Shaping a minibinder against an archaeal NifU domain protein

The target is an archaeal NIF system FeS cluster assembly NifU C-terminal domain-containing protein: MAEIDRQTILDSVGPVQTILDAHDGVVNVIDTTGGVISISLEGGCTGCSSTPMTAMQIYYSLMKLDEVNDVLFVNGELPAYMRSFINEKLGIEG

The starting design is an 83-residue minibinder: SGSAKESGDNEIAIVMEILLAAFIAFLLIIELKKKGKKDDEKFKKAKKKLKKYFKEIPKKVPDYMDSETVKEFLKDFKKIIDN

Predicted starting complex, target first:
């Protein structure tokens, strides 16, 4: 499986990072091995009610990339119903 | 888990559709602004769609979805787009 460049990932989440900057939040890319992107949302957005919407936006931005096989939120920021919604919109089973 | 369709699930799905559409328009606006925003017709259409969604989303958020959080989130989008 092709390994995606970290800069490409950072560029794809840039618009979301701009939103998080207003709340002292940080998108942290932990691992990209095998196209499985491990993400944590850190800083001021941790535990806030807007965190699931931010996670949904990151999931969409990354899962639309051909080189990305999956996106994992290590702190569980992405609710299952939002994940399923995005997968449906992108035509991804599962 | 075995329920085929819950009424509350349909309301959530409608709001999610609008939020995703608003986010897609936001991404397009950001991309076009980076390319020198000019009087591009795509830029103008994207801004118009996003303003429409900003107006509709607060009206459609069910009480159980914490409408204040959604409103705060939309304010961040608008702040970034207007700059």
């Amino acid at each position: 499986m092709a390994e995606i460049d970290r800069q490409t990932i950072l560029d794809s989440v840039g618009p979301v990072q701009t939103i998080l900057d207003a709340h002292d939040g940080v998108v942290n890319v932990i691992d990209t091995t095998g196209g499985v992107i491990s993400i944590s949302l850190e800083g001021g957005c941790t535990g806030c009610s807007s965190t699931p919407m931010t996670a949904m936006q990151i999931y969409y931005s990354l899962m639309k990339l051909d080189e990305v096989n999956d996106v994992l939120f290590v702190n569980g920021e992405l609710p299952a119903y939002m994940r399923s919604f995005i997968n449906e919109k992108l035509g991804i089973e599962g | 888990s075995g329920s085929a369709k819950e009424s509350g699930d349909n309301e959530i799905a409608i709001v999610m559709e609008i939020l995703l559409a608003a986010f897609i328009a936001f991404l397009l606006i950001i991309e076009l602004k980076k390319k020198g925003k000019k009087d591009d017709e795509k830029f103008k259409k994207a801004k118009k769609k996003l303003k429409k969604y900003f107006k509709e989303i607060p009206k459609k958020v069910p009480d159980y979805m914490d409408s204040e959080t959604v409103k705060e989130f939309l304010k961040d989008f608008k702040k970034i787009i207007d700059n």

The site is mostly helical. It takes in the target's Pro15, Thr18, Ile19 and His23, a stretch from the loop residue Ser49 to Lys64, and a patch formed by Tyr81, Met82, Phe85, Ile86 and Lys89. The binder meets it mainly with its first and third helices, and every edit is to the binder. All structures and binding outcomes here come from computation, not from measurement.

Compare the L27V/F73Y/F77L design with the starting design, our initial running best: which is predicted to bind more tightly?

Result: The edited design, which becomes the running best. The binder's Tyr73 keeps the phenylalanine's contacts with the target's Met53 and Gln57, and adds packing on Ser50 and a hydrogen bond to Gln57. The smaller Val27 and Leu77 still rest on the target's Pro15 and Ile19, respectively. The new hydroxyl is a plausible source of the gain, but the three edits share the credit.

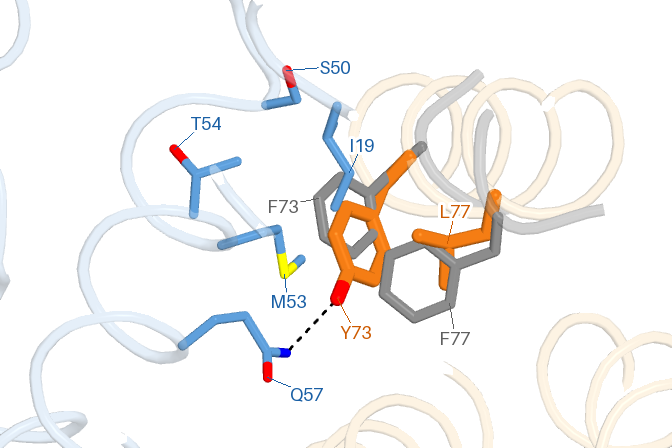
F73Y and F77L near the target's Ile19, Ser50, Met53 and Gln57, with old side chains gray, new ones orange and target residues blue. Each close-up shows one of several predicted models, with close polar atoms joined by dashes; the text goes by what most predictions agree on, which may be fewer bonds.

Does the I24D/Y64M design hold on to the target more tightly in the model?

Result: Seemingly yes, and both edits are carried forward. In the first helix, Ile24 only packs on the target's Tyr60. Asp24 also hydrogen-bonds to it and forms a salt bridge with the target's Lys64, so a negative charge appears to suit this spot. The binder's loop residue 64, which had no lasting contact as tyrosine, reaches the target's Tyr81 as methionine. Either edit could be helping.

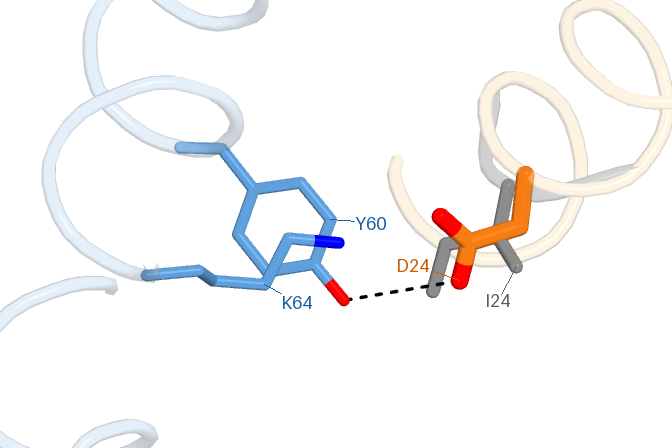
I24D beside the target's Tyr60 and Lys64.

Relative to the running best, is E17D/L20F/T69V predicted to be a tighter or a looser binder?

Result: Far looser, with no reliable placement on the target. In the running best, the binder's Leu20 sits among the target's Met56, Tyr60, Phe85 and Lys89, where a rigid ring may not fit. Shortening Glu17 could strain its salt bridge to the target's Lys89, and Val69 lacks the hydroxyl with which Thr69 can bond to the backbone of the target's Ser49. We cannot separate these possibilities.

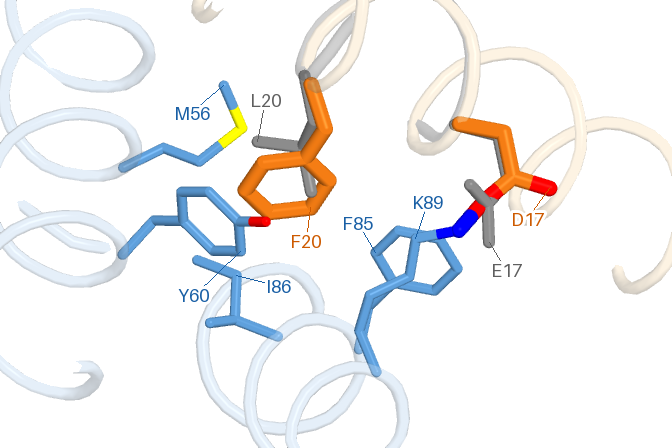
L20F and E17D with the target's Met56, Tyr60, Phe85, Ile86 and Lys89.

Tighter or looser predicted binding after L20F/E72L/Y73L?

Result: Much looser, and again the model cannot settle on a bound arrangement. The binder's Glu72 only grazes the target, but Leu73 cannot make Tyr73's hydrogen bond to the target's Gln57. Phe20 has now appeared in two large setbacks, which casts suspicion on it without proving it responsible.

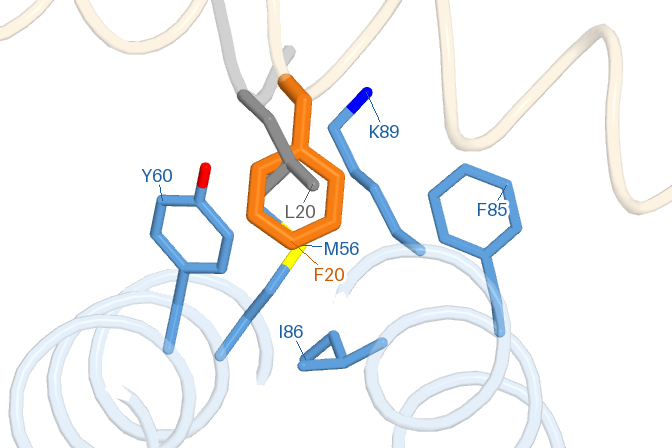
L20F amid the target's Met56, Tyr60, Phe85, Ile86 and Lys89.

Set L20E/D24F/T69I beside the running best: which is expected to bind more tightly?

Result: The running best, by a wide margin; the variant finds no convincing position. Glu20 brings a charge to largely nonpolar surroundings, while Phe24 gives up the side chain that bonds to the target's Tyr60 and Lys64. Ile69 removes the threonine hydroxyl near the target's Ser49. Each could contribute.

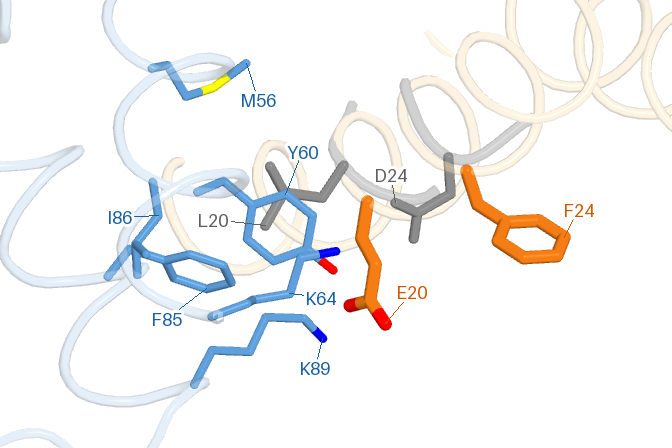
L20E and D24F, laid onto the earlier design's pose, with the target's Met56, Tyr60, Lys64, Phe85 and Lys89.

Is the E68D/L77R design modelled to grip the target more tightly?

Result: Seemingly not; its grip loosens. In the third helix, Asp68 loses Glu68's faint touch on the target's Ser49. Arg77 still lies against the target's Ile19 and even adds a hydrogen bond to Gln57, so the contacts do not readily explain the decline. One possibility is that the bond fails to repay the cost of placing a charge beside a nonpolar residue.

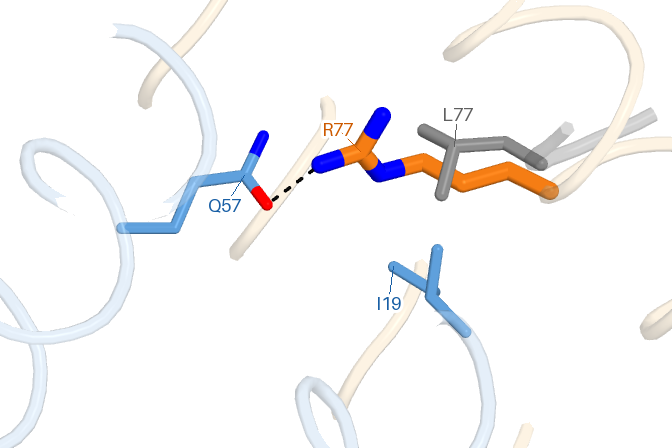
L77R next to the target's Ile19 and Gln57.

Against the running best, is L20E/F23H a tighter or a looser binder by prediction?

Result: Far looser, with no trustworthy bound structure. The binder's Leu20 and Phe23 lie a helical turn apart and both press on the target's Tyr60, with Phe23 also meeting the target's Val16 and Gln57. Making both polar probably removes much of the water-excluding surface at the center of the interface.

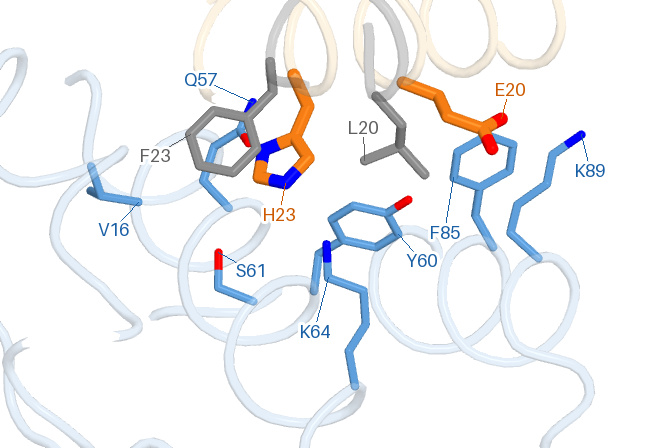
L20E and F23H with the target's Val16, Gln57, Tyr60, Phe85 and Lys89.

Does E72S make predicted binding tighter or looser?

Result: Neither, really, so the running best stands. Where Glu72 brushes the target's His23, Ser49 and Ser50, Ser72 makes a hydrogen bond to Ser49. At the rim of an interface, such a bond may simply replace one with water.

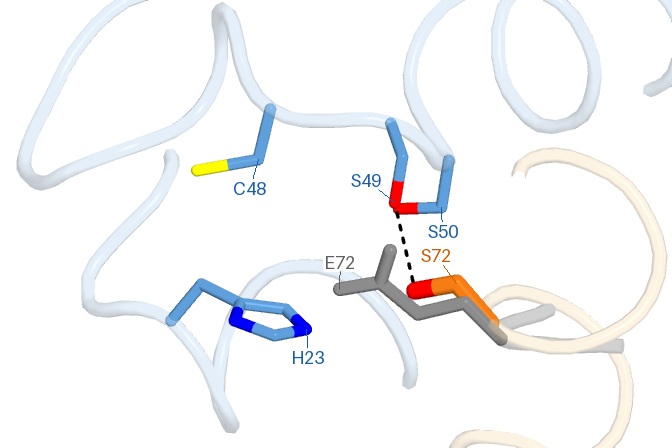
E72S near the target's His23, Ser49 and Ser50.

Compare V27N/T69M with the running best: which does the model favor for binding?

Result: The V27N/T69M design, the new running best. Met69 gives up Thr69's backbone hydrogen bond but keeps packing on the target's Ser49, Pro52 and Met53, and its longer side chain extends to Met82. Asn27 stays on the target's Pro15 and adds a hydrogen bond to Gln57. Together these seem to outweigh losses elsewhere, including Asp24's bond to the target's Tyr60.

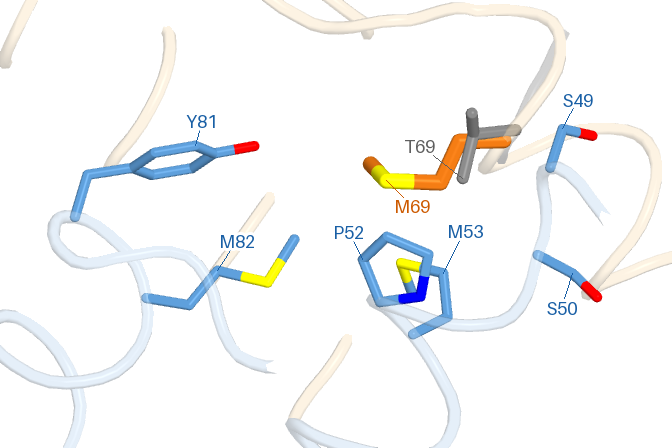
T69M among the target's Ser49, Pro52, Met53 and Met82.

Is F23I/E72D/L77E expected to hold the target more tightly?

Result: Seemingly not; its grip stays similar, and the edits are set aside. Ile23 retains Phe23's contacts with the target's Gln57 and Tyr60, but not with Met53 and Met56. Asp72 bonds to the target's Ser49, while Glu77 all but loses Leu77's packing on Ile19. An even outcome can conceal edits that pull in opposite directions.

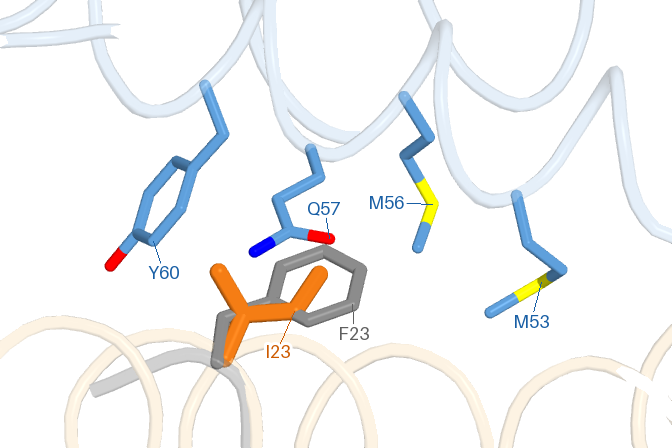
F23I facing the target's Met53, Met56, Gln57 and Tyr60.

Relative to the running best, does F23N/D76S model as a tighter or a looser binder?

Result: Much looser. Asn23 touches only the target's Tyr60, leaving Met53, Met56 and Gln57, and the binder's Asn27 loses its bond to Gln57. Ser76 still hydrogen-bonds to the target's His23 but no longer packs against it as Asp76 does. A small polar residue at central position 23 is a likely cause, though Ser76 may share the blame.

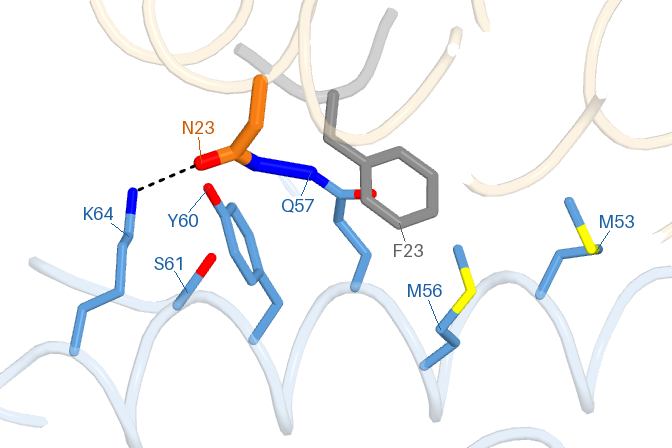
F23N with the target's Met53, Met56, Gln57 and Tyr60.

Tighter or looser computed binding after M69Q/L77G?

Result: Looser, by a large margin. Gln69 stays near the target's Ser49 and Pro52 but lets go of Met53 and Met82. Gly77 has no side chain to offer the target's Ile19, and glycine also tends to destabilize helices. Both edits remove nonpolar packing, which probably accounts for the drop.

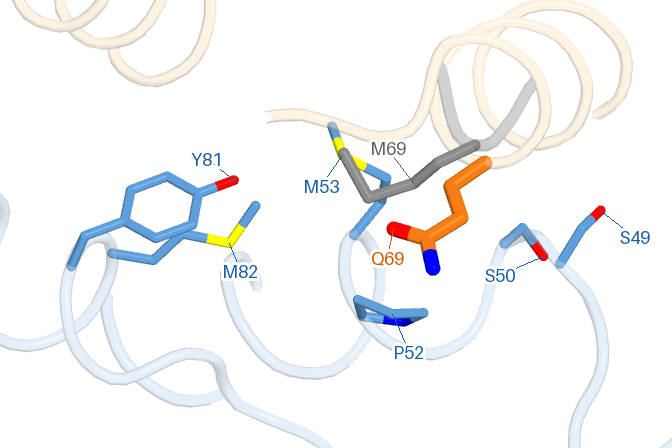
M69Q near the target's Ser49, Pro52, Met53 and Met82.

Between F26W and the running best, which has the stronger predicted binding?

Result: The running best, by far. Trp26 keeps Phe26's contacts with the target's Pro15 and Ile19 and reaches Gln57 too. But the binder's Phe23, Tyr73 and Leu77 lose contact with the target's Met53, Thr54 and Ile19, respectively. This lone edit suggests that the larger ring pushes its neighbors out of place.

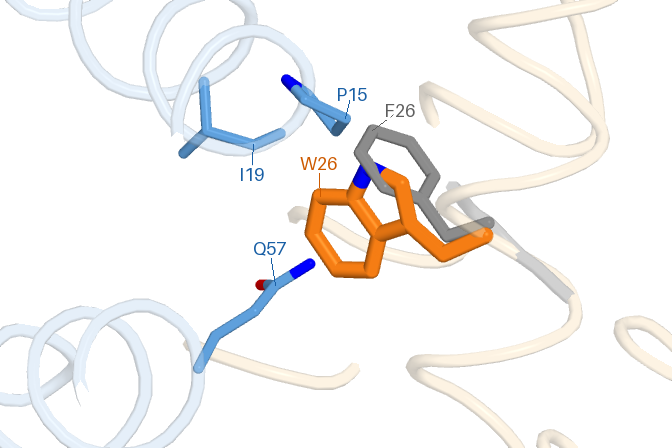
F26W against the target's Pro15, Ile19 and Gln57.

Does F23I on its own hold the target more tightly in the prediction?

Result: Seemingly yes, and it joins the running best. Ile23 covers less than Phe23, touching just the target's Gln57 and Tyr60. However, the binder's Leu20 regains the target's Met56, and Asp24 recovers its packing and hydrogen bond with Tyr60. Although a few other contacts lapse, a compact nonpolar residue may let the helix seat better. This also suggests that E72D/L77E cancelled the benefit earlier.

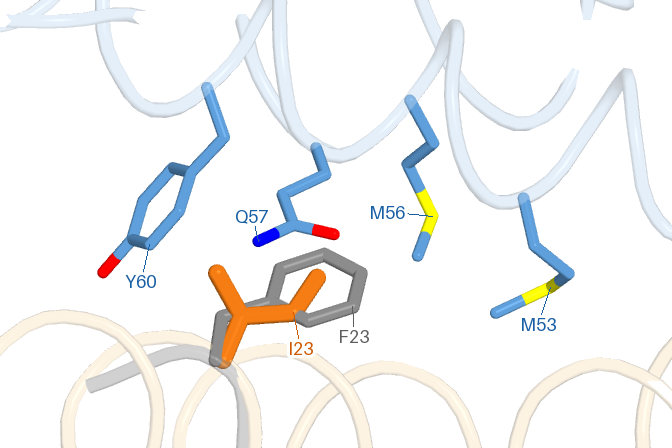
F23I alongside the target's Met53, Met56, Gln57 and Tyr60.

Next to the running best, is E17L predicted to be a tighter or a looser binder?

Result: Neither; its computed affinity is about the same, and Glu17 stays. Leu17 keeps the contact with the target's Phe85 but gives up the salt bridge to Lys89. Either that bridge is worth little, or leucine's nonpolar surface makes up for it.

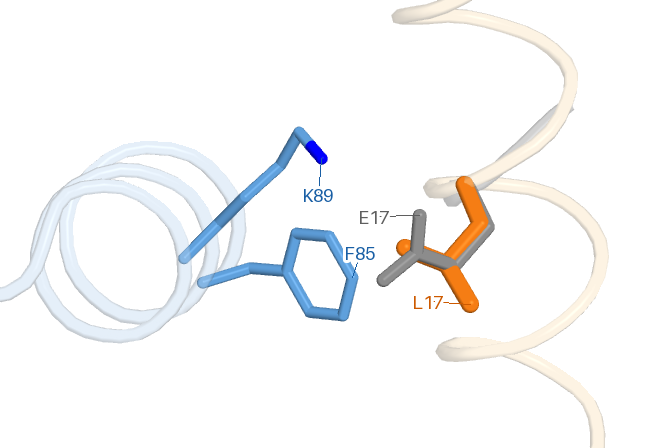
E17L by the target's Phe85 and Lys89.

Tighter or looser binding in the model after M16A/L20Y/E72K?

Result: Far looser, with no dependable bound position. Ala16 is too short to replace Met16 against the target's Met56, Met82 and Phe85. Tyr20 brings a bulky ring to the adjoining spot, where Leu20 meets the target's Met56, Tyr60, Phe85, Ile86 and Lys89. These seem likelier causes than the charge reversal at the binder's peripheral position 72.

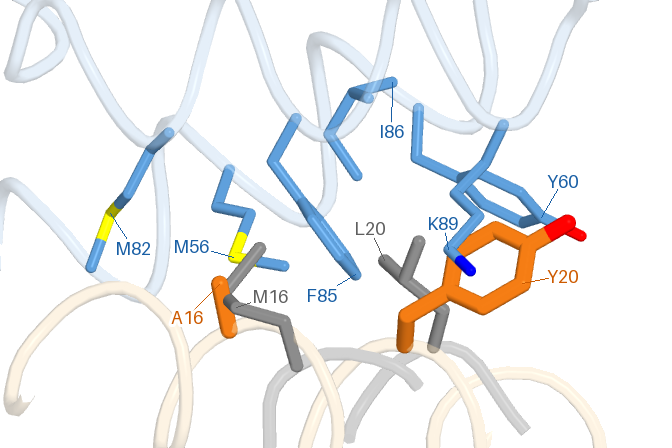
L20Y and M16A with the target's Met56, Tyr60, Met82, Phe85, Ile86 and Lys89.

Compare A13R with the running best: which is predicted to bind more tightly?

Result: Neither; they look equivalent, and Ala13 stays. Arg13 preserves the packing on the target's Phe85 and adds a salt bridge to Glu88. Exposure to water, and the cost of holding a flexible side chain still, may cancel its value.

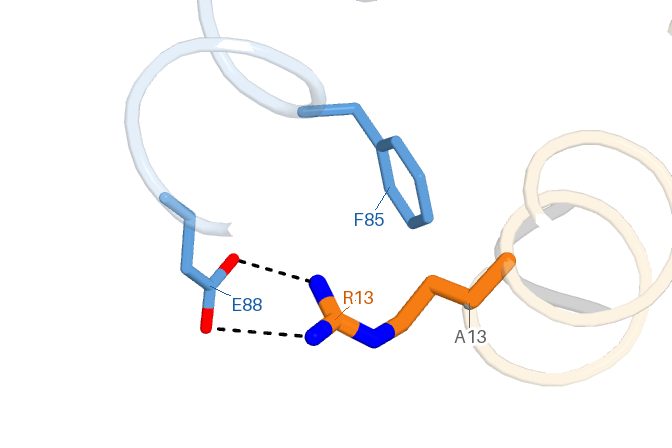
A13R beside the target's Phe85 and Glu88.

The best design overall carries F23I/I24D/L27N/Y64M/T69M/F73Y/F77L. It has a confidently modelled interface and is predicted to bind far better than the starting design: SGSAKESGDNEIAIVMEILLAAIDAFNLIIELKKKGKKDDEKFKKAKKKLKKYFKEIPKKVPDMMDSEMVKEYLKDLKKIIDN

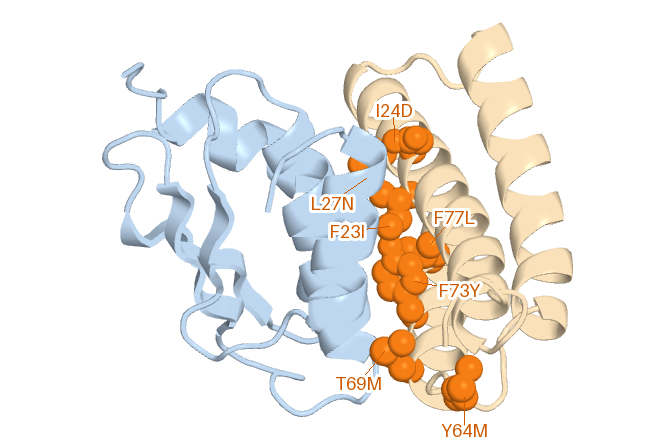
The whole final complex, with the target pale blue, the binder pale orange and side chains that differ from the start as orange spheres.

What does this target want? The predictions favor a nonpolar core of carefully sized side chains. The binder's Met16 and Leu20 cover the patch around the target's Met56 and Phe85, Ile23 meets Gln57 and Tyr60, and Phe26 rests on Pro15 and Ile19. From the third helix, a long nonpolar Met69 reaches the target's Met53 and Met82, while Leu77 and Ile80 lie on Ile19.

Around that core, the favored design pairs polar groups with partners on the target: Asp24 with Tyr60 and Lys64, Asn27 with Gln57 and Ser61, Tyr73 with Gln57, and Asp76 with His23. The first three arrived with other edits, so their individual worth is uncertain. Binder positions 13, 17 and 72 tolerate the single edits tried, and extra polar bonds at 13 and 72 bring no predicted gain.

The predictions argue directly against tryptophan at binder position 26. On the evidence of combined edits, they also disfavor aromatic or charged residues at 20, polar ones at 23, alanine at 16, glutamine at 69, and glycine or a charge at 77.